The target is the ATP-dependent Clp protease adaptor ClpS from Planctomycetota.

Target sequence: MSDNAQKGSQQVDTRTEVAVATAPAPEQVEPRHLPQYRVILHNDDNNTFEHVILTIIQLTTLNETDAVQRTIEAHETGCALLLVTHKERAELYVEQFQSASLTVTIEPVE

Starting nanobody, numbered sequentially along the chain: QVQLQQSGGGLVQAGGSLRLSCAASGRTFLVLSMGWFRQAPGKEREFVGGIIWYNGRTTYADSVRGRFTISRDDAKATVYLQMNSLKPEDTAVYYCATRSQLEVPRSGEYYDIWGQGTQVTVSS

Here is the predicted structure of the unmutated complex.
Amino acid sequence: MSDNAQKGSQQVDTRTEVAVATAPAPEQVEPRHLPQYRVILHNDDNNTFEHVILTIIQLTTLNETDAVQRTIEAHETGCALLLVTHKERAELYVEQFQSASLTVTIEPVE
Amino acid sequence: QVQLQQSGGGLVQAGGSLRLSCAASGRTFLVLSMGWFRQAPGKEREFVGGIIWYNGRTTYADSVRGRFTISRDDAKATVYLQMNSLKPEDTAVYYCATRSQLEVPRSGEYYDIWGQGTQVTVSS
Repeated sequence: MSDNAQKGSQQVDTRTEVAVATAPAPEQVEPRHLPQYRVILHNDDNNTFEHVILTIIQLTTLNETDAVQRTIEAHETGCALLLVTHKERAELYVEQFQSASLTVTIEPVE
Repeated sequence: QVQLQQSGGGLVQAGGSLRLSCAASGRTFLVLSMGWFRQAPGKEREFVGGIIWYNGRTTYADSVRGRFTISRDDAKATVYLQMNSLKPEDTAVYYCATRSQLEVPRSGEYYDIWGQGTQVTVSS
């Protein structure tokens, strides 16, 4: 038995089979961590730098220096990675930023 | 809110040097660029130079290029104007100004927060 935690789990099992002969059954291993998603802020021309910076500080654990850096990066390159987290929290970030009129997307790390 | 406090002016003979300081306080992480301006008696305010905070890139008016240098101290949230080889024509009240943008416009109308001004007098 192994720790597969996460959250939501599901699945699996295996057991394949029946065919449990006298040989040891294959082991089903639960991942030690939830699948990871990147939370990505996108540039926009409608919001001030101040609004973007303060919103990042309010909604995430990024400090002032990092919030400024991500805001500048999004402006200069089109987008900036804010953080990596599990799916459900990443989806909540999308909704929270959308409520502040900012565009955030998520994508799986793998 | 951001406030700017200036210091460092005074009287100096031609050929001398002065360093002006402009210290930001309050929400200093919103200071993204800083401009220096000056206004001589009877003249319009003119751009001297400026700096973009995060990368330290500077720009200067032609009249001071090579003689004035702008630098920053991140820990003190302070910008400096080092003025060398001063001329009587540099006599003016010097102002720093900041904005929450990555450009350093040469027109003062684009800056929202201003320091109180520091007199620099260069005698012949």

Every structure and binding effect described here is a computed prediction, and none has been measured.

Does the binder attach to the target better after S100A?

Prediction: No, it attaches about as before, and the starting design remains the incumbent, the best so far and the basis for the next mutant. In the binder's CDR3 loop, S100 only grazes target F49. Alanine gives up the hydroxyl and brushes both F49 and E50 of the target, which suggests that the hydroxyl contributes little.

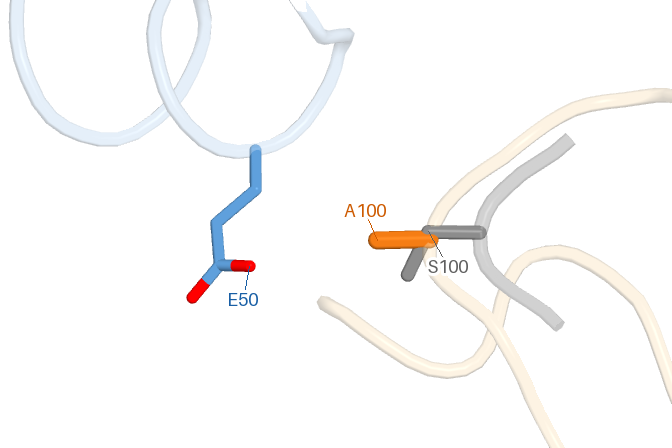
Binder mutation S100A beside target E50, with the old side chain in gray, the new one in orange and the target in blue. These views use one predicted model apiece and draw its polar contacts as dashes; the text follows the consensus of the predictions, so the two can differ.

If I introduce F29I, Y54G, S100Q and L102Y together, does binding go down?

Prediction: Yes, it drops sharply, and the incumbent stays. Before the change, F29 in CDR1 nestles among target I53, L54, I57, E64 and V68. Y54 in CDR2 rests on target I72 and hydrogen-bonds to target E76, while L102 in CDR3 lies against target F49, I72 and H75. The mutant cannot be placed reliably on the target, and with all three loops altered, no single mutation can take the blame.

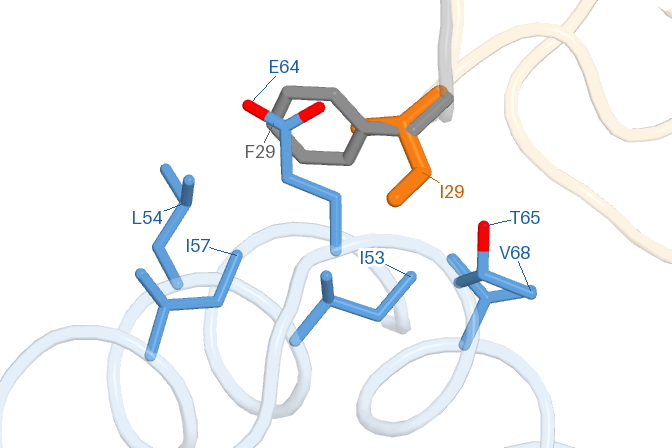
F29I laid onto the incumbent's pose, among target I53, L54, I57, E64, T65 and V68.

Is binding preserved in the mutant carrying L32I, N55D, R99W and V104I?

Prediction: No, it is reduced, and none of these is kept. L32 in CDR1 sits against target F49, whereas isoleucine, which branches closer to the backbone, loses that contact and only skims target I53. Binder positions 55 in CDR2 and 99 and 104 in CDR3 make no lasting contact before or after. The lost packing is a plausible cause, though this mutant does not isolate it.

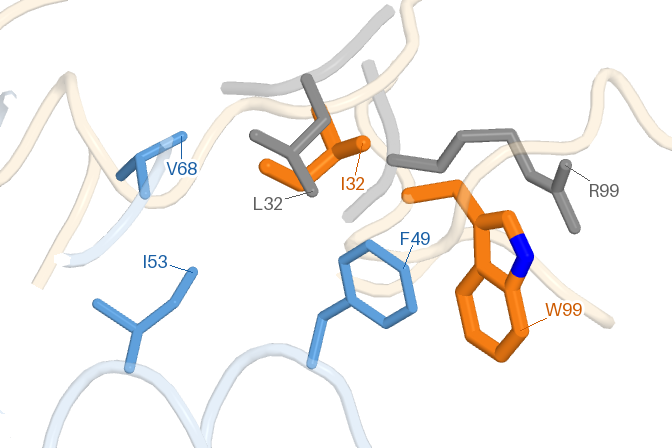
L32I and R99W with target F49, I53 and V68.

After L30F, does the binder hold the target better than before?

Prediction: No, it holds far less well, so leucine stays. L30 in CDR1 lies against E50 and I53 on a target helix. Phenylalanine keeps both and also reaches target L54, but the binder's F29 loses its own contact with L54. The larger ring may be gaining surface at the expense of its neighbor's fit.

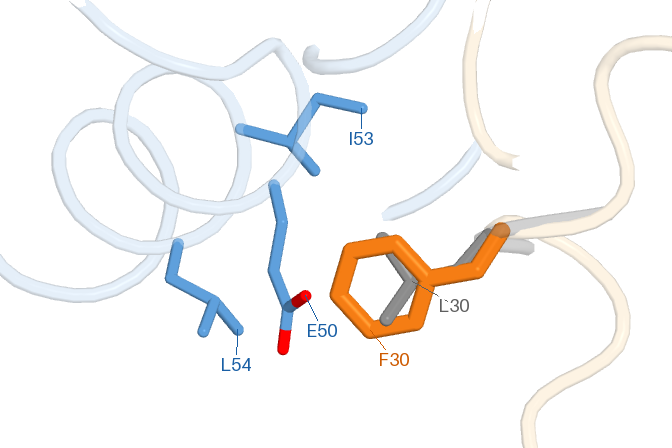
L30F beside target E50, I53 and L54.

So if I introduce L30K, does binding go down?

Prediction: Yes, it falls steeply, and the mutation is discarded. Leucine's contacts with target E50 and I53 give way to a complex with no dependable arrangement. Lysine might look like a partner for the acidic E50, but the result suggests that this spot needs compact, nonpolar packing more than an opposite charge.

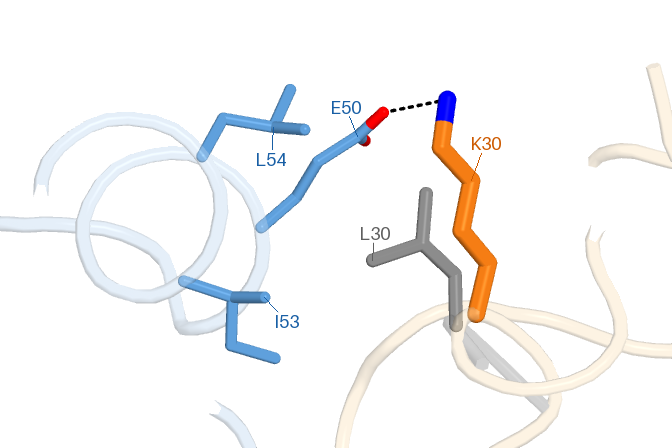
L30K beside target E50, I53 and L54.

Is binding to the target preserved in the M34V mutant?

Prediction: It is preserved and improved, and this mutant becomes the incumbent. Neither methionine nor valine at this CDR1 position has a steady contact with the target, so the contacts do not explain the gain. The residue usually points into a nanobody's core, where valine might subtly alter how the loop is supported.

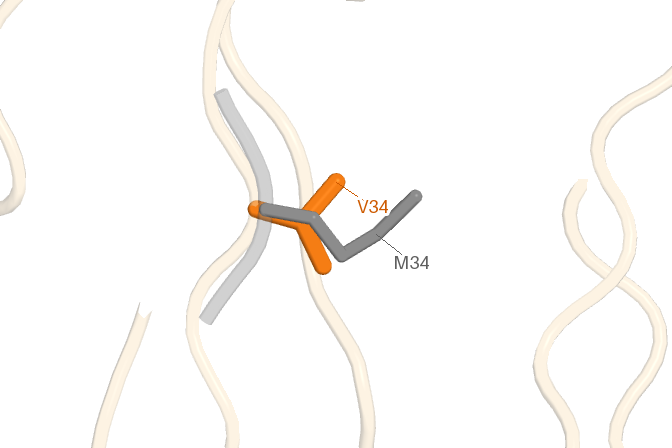
M34V in the binder, with no target residue near enough to be drawn.

Does L102P make the binder attach better?

Prediction: No, it attaches much as before, and the incumbent keeps its leucine. In that design, L102 of CDR3 meets target F49 and I72, while proline meets only F49. The contact with I72 from this position appears dispensable, or else proline's stiffer backbone makes up for its loss.

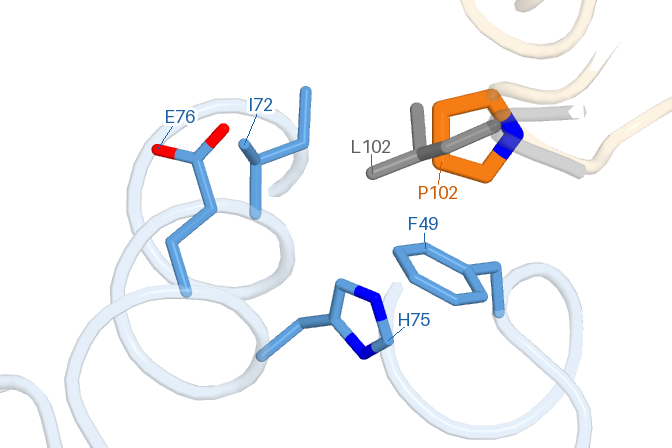
L102P with target F49, I72, H75 and E76.

If I put in L30H, does binding weaken?

Prediction: Yes, it weakens greatly, and the incumbent stands. Binder L30 covers target E50 and I53, but with histidine no trustworthy binding position emerges. Histidine is flatter and more polar than leucine. Taken with phenylalanine and lysine, it suggests that both shape and hydrophobicity matter at this CDR1 site.

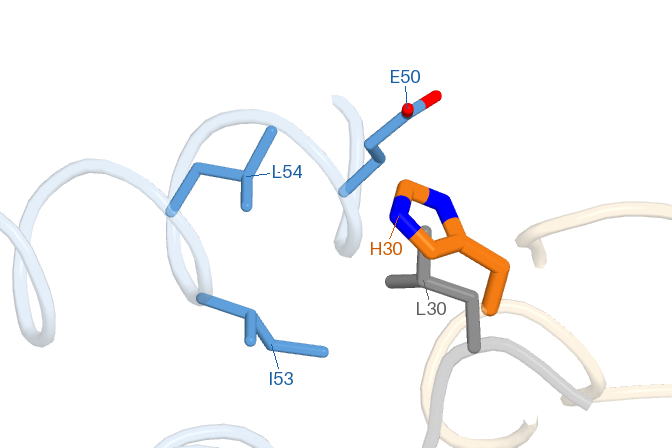
L30H beside target E50, I53 and L54.

Does the binder's Y54L mutant retain binding?

Prediction: No, binding is much reduced, and the mutation is dropped. The CDR2 tyrosine leans on target I72 and forms a hydrogen bond with target E76. Leucine still reaches I72, but its side chain has no donor to offer the glutamate. Nonpolar contact alone seems insufficient here, although the loss of the flat ring could also contribute.

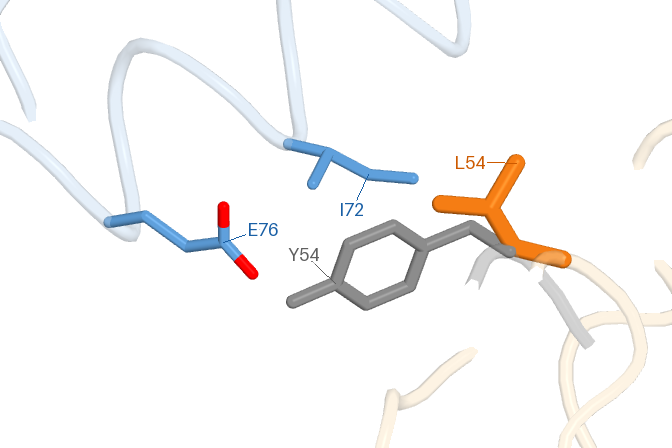
Y54L beside target I72 and E76.

With S100F, does the binder attach more firmly than before?

Prediction: No, it attaches less firmly, so serine remains. Binder S100 lightly touches target F49, and phenylalanine, for all its size, makes only glancing contact with target F49 and E50. These contacts give no clear reason for the decline. Perhaps a bulky ring is hard for CDR3 to accommodate where a small alanine is not.

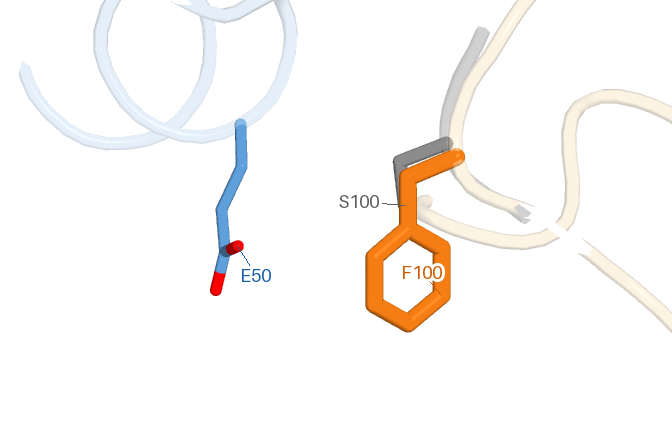
S100F beside target E50.

If I introduce F29N, does binding fall?

Prediction: Yes, it falls a long way, and the incumbent is unchanged. The binder's F29 ring occupies a largely hydrophobic patch formed by the target's helical residues I53, L54, I57, E64 and V68. With asparagine, the binder's placement becomes uncertain. A small polar amide is probably a poor substitute for a ring that buries this surface.

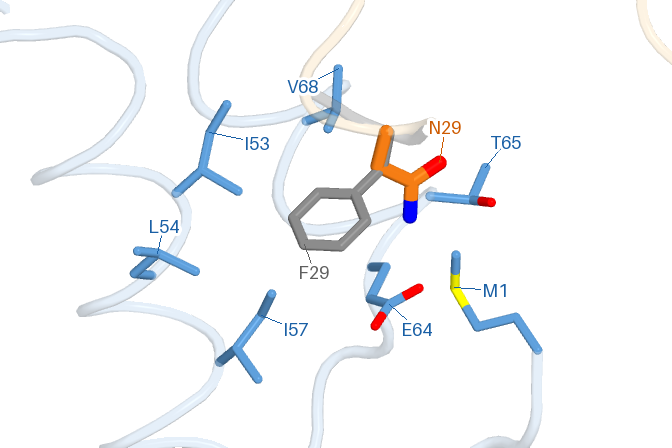
F29N laid onto the incumbent's pose, with target residues including I53, L54, I57, E64 and V68.

Is binding preserved when the binder carries Y54H?

Prediction: Yes, and it is improved, so Y54H joins M34V in the incumbent. Like tyrosine, histidine rests against target I72 and hydrogen-bonds to target E76. Set beside the leucine mutant, this suggests that the CDR2 site favors a ring able to donate a hydrogen bond. The contact partners are the same, so they do not reveal why histidine does better than tyrosine.

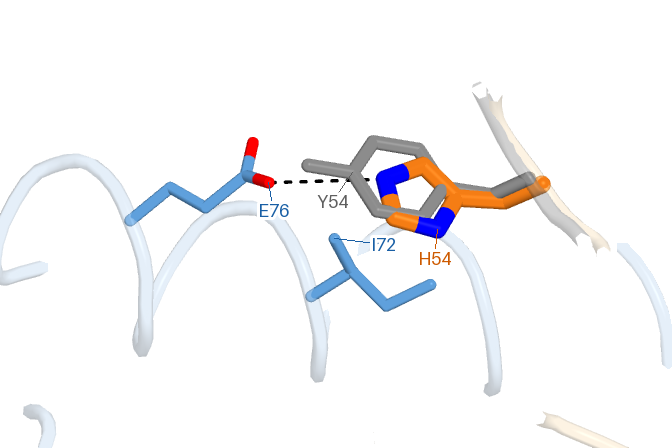
Y54H beside target I72 and E76.

Does the binder attach better once R27D is in place?

Prediction: No, it attaches less well, and arginine is retained. R27 in CDR1 just brushes target L54, and the shorter aspartate has no persistent contact. The mutation also reverses a charge near a target surface that carries E50 and E64, so electrostatics may matter as well as the loss of that faint touch.

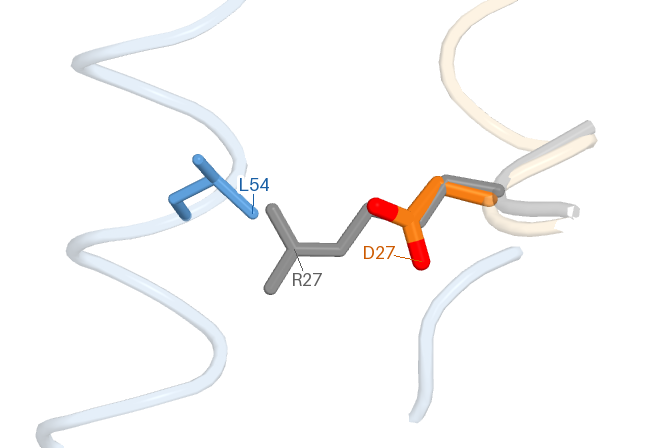
R27D beside target L54.

So if I introduce F29I by itself, does binding go down?

Prediction: Yes, it drops heavily, and phenylalanine stays. Isoleucine keeps the contacts with target E64 and V68 but loses those with target I53, L54 and I57. Being hydrophobic is apparently not enough at this CDR1 position. The site seems to need the length and breadth of the ring to span the whole patch.

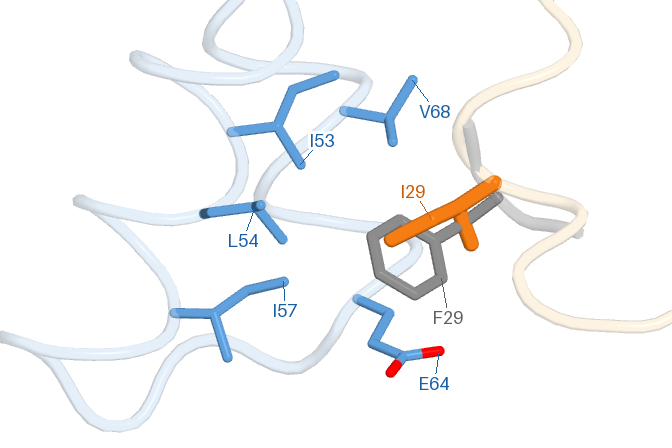
F29I among target I53, L54, I57, E64 and V68.

Is binding preserved in the mutant combining S33A, Q101E, L102P and D112S?

Prediction: It is preserved and improved, and all four mutations pass into the incumbent. In CDR3, Q101 only grazes target F49, whereas glutamate settles against it. Proline at binder position 102 again keeps target F49 and gives up target I72. Positions 33 in CDR1 and 112 in CDR3 have no stable contact either way. Closer packing by E101 may help, and L102P alone made little difference in an earlier incumbent, but the gain can be credited only to the set.

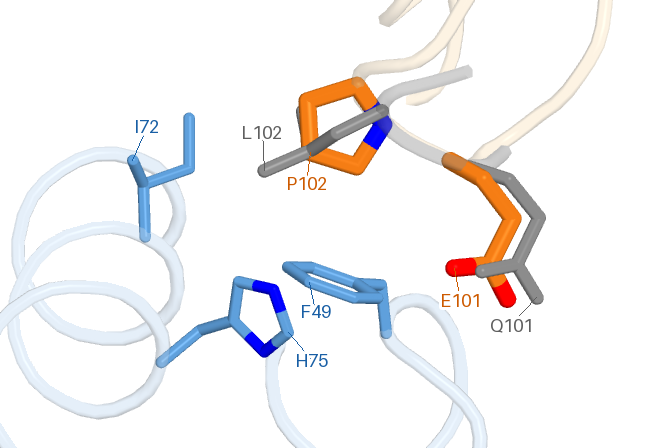
L102P and Q101E with target F49, I72 and H75.

After S100V, is the binder's hold on the target any better?

Prediction: No, it is about the same, and the incumbent keeps serine. Binder S100 now skims target F49 and E50, and valine makes fuller contact with both, yet the closer fit brings no clear benefit. Together with alanine and phenylalanine, this points to a CDR3 position that tolerates small side chains without rewarding added bulk.

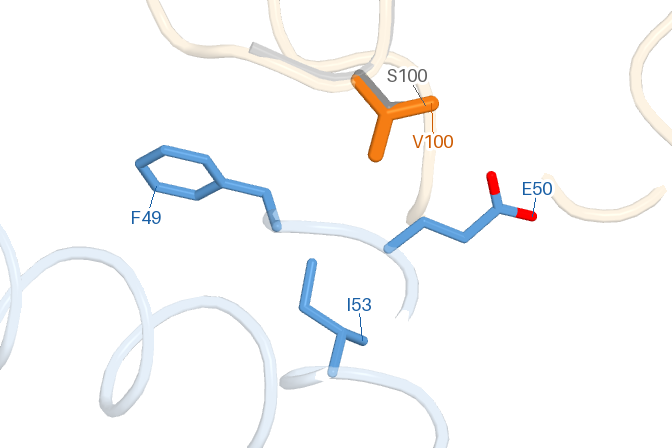
S100V with target F49, E50 and I53.

If I introduce F29Q, L30G, H54N and S100A together, does binding decline?

Prediction: Yes, it declines severely, and the incumbent holds. The mutations remove the ring that spans the target patch from I53 to V68, the leucine against target E50 and I53, and the histidine that engages target I72 and E76. No convincing bound arrangement remains. S100A alone was roughly neutral earlier, so the other three are the likelier causes, though their effects cannot be separated.

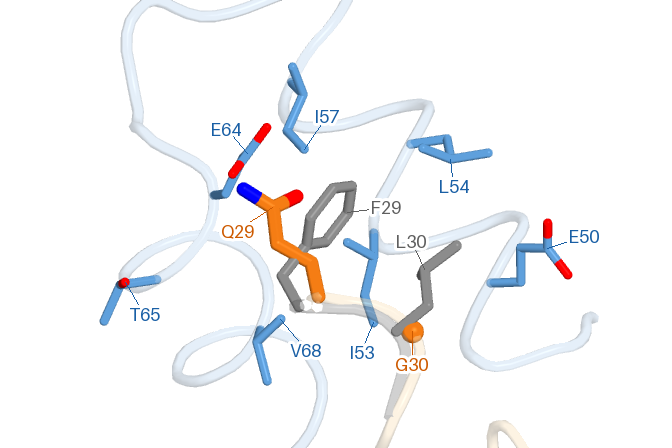
F29Q and L30G laid onto the incumbent's pose, with target E50, I53, L54, I57, E64, T65 and V68.

The best design overall carries S33A, M34V, Y54H, Q101E, L102P and D112S. It is predicted to bind far better than the starting nanobody, and its interface is modelled with confidence.

Final sequence: QVQLQQSGGGLVQAGGSLRLSCAASGRTFLVLAVGWFRQAPGKEREFVGGIIWHNGRTTYADSVRGRFTISRDDAKATVYLQMNSLKPEDTAVYYCATRSEPEVPRSGEYYSIWGQGTQVTVSS

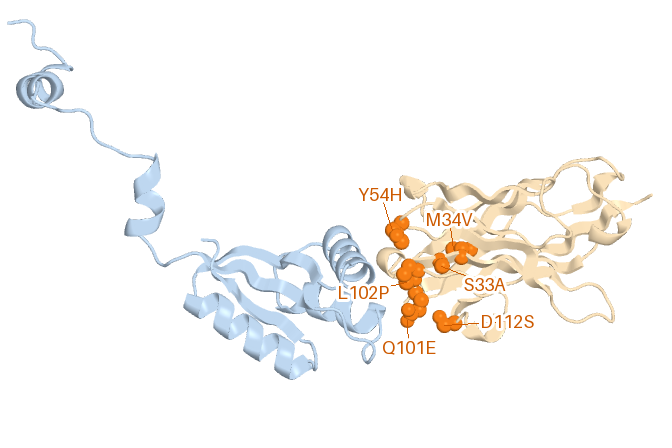
The whole final complex, with the target in pale blue, the binder in pale orange and the side chains that differ from the start as orange spheres.

What does this target want from a binder?

The predictions favor a closely fitted hydrophobic pair in CDR1: phenylalanine at 29, spanning target I53, L54, I57, E64 and V68, and leucine at 30, against target E50 and I53. At binder position 54 they favor a ring that both covers target I72 and hydrogen-bonds to target E76, with histidine ahead of tyrosine. Target F49 is met by binder L32, E101 and P102, although the evidence for each of these individually is weaker. Away from the contacts, valine is preferred to methionine at binder position 34.

The changes to avoid in the binder, by the same predictions, are a smaller or polar residue at 29, a ring or a positive charge at 30, a purely aliphatic side chain at 54, a bulky ring at 100 and aspartate at 27. Extra contact does not by itself improve predicted binding, and the designs that fare best keep the contacts of positions 29, 30 and 54 intact.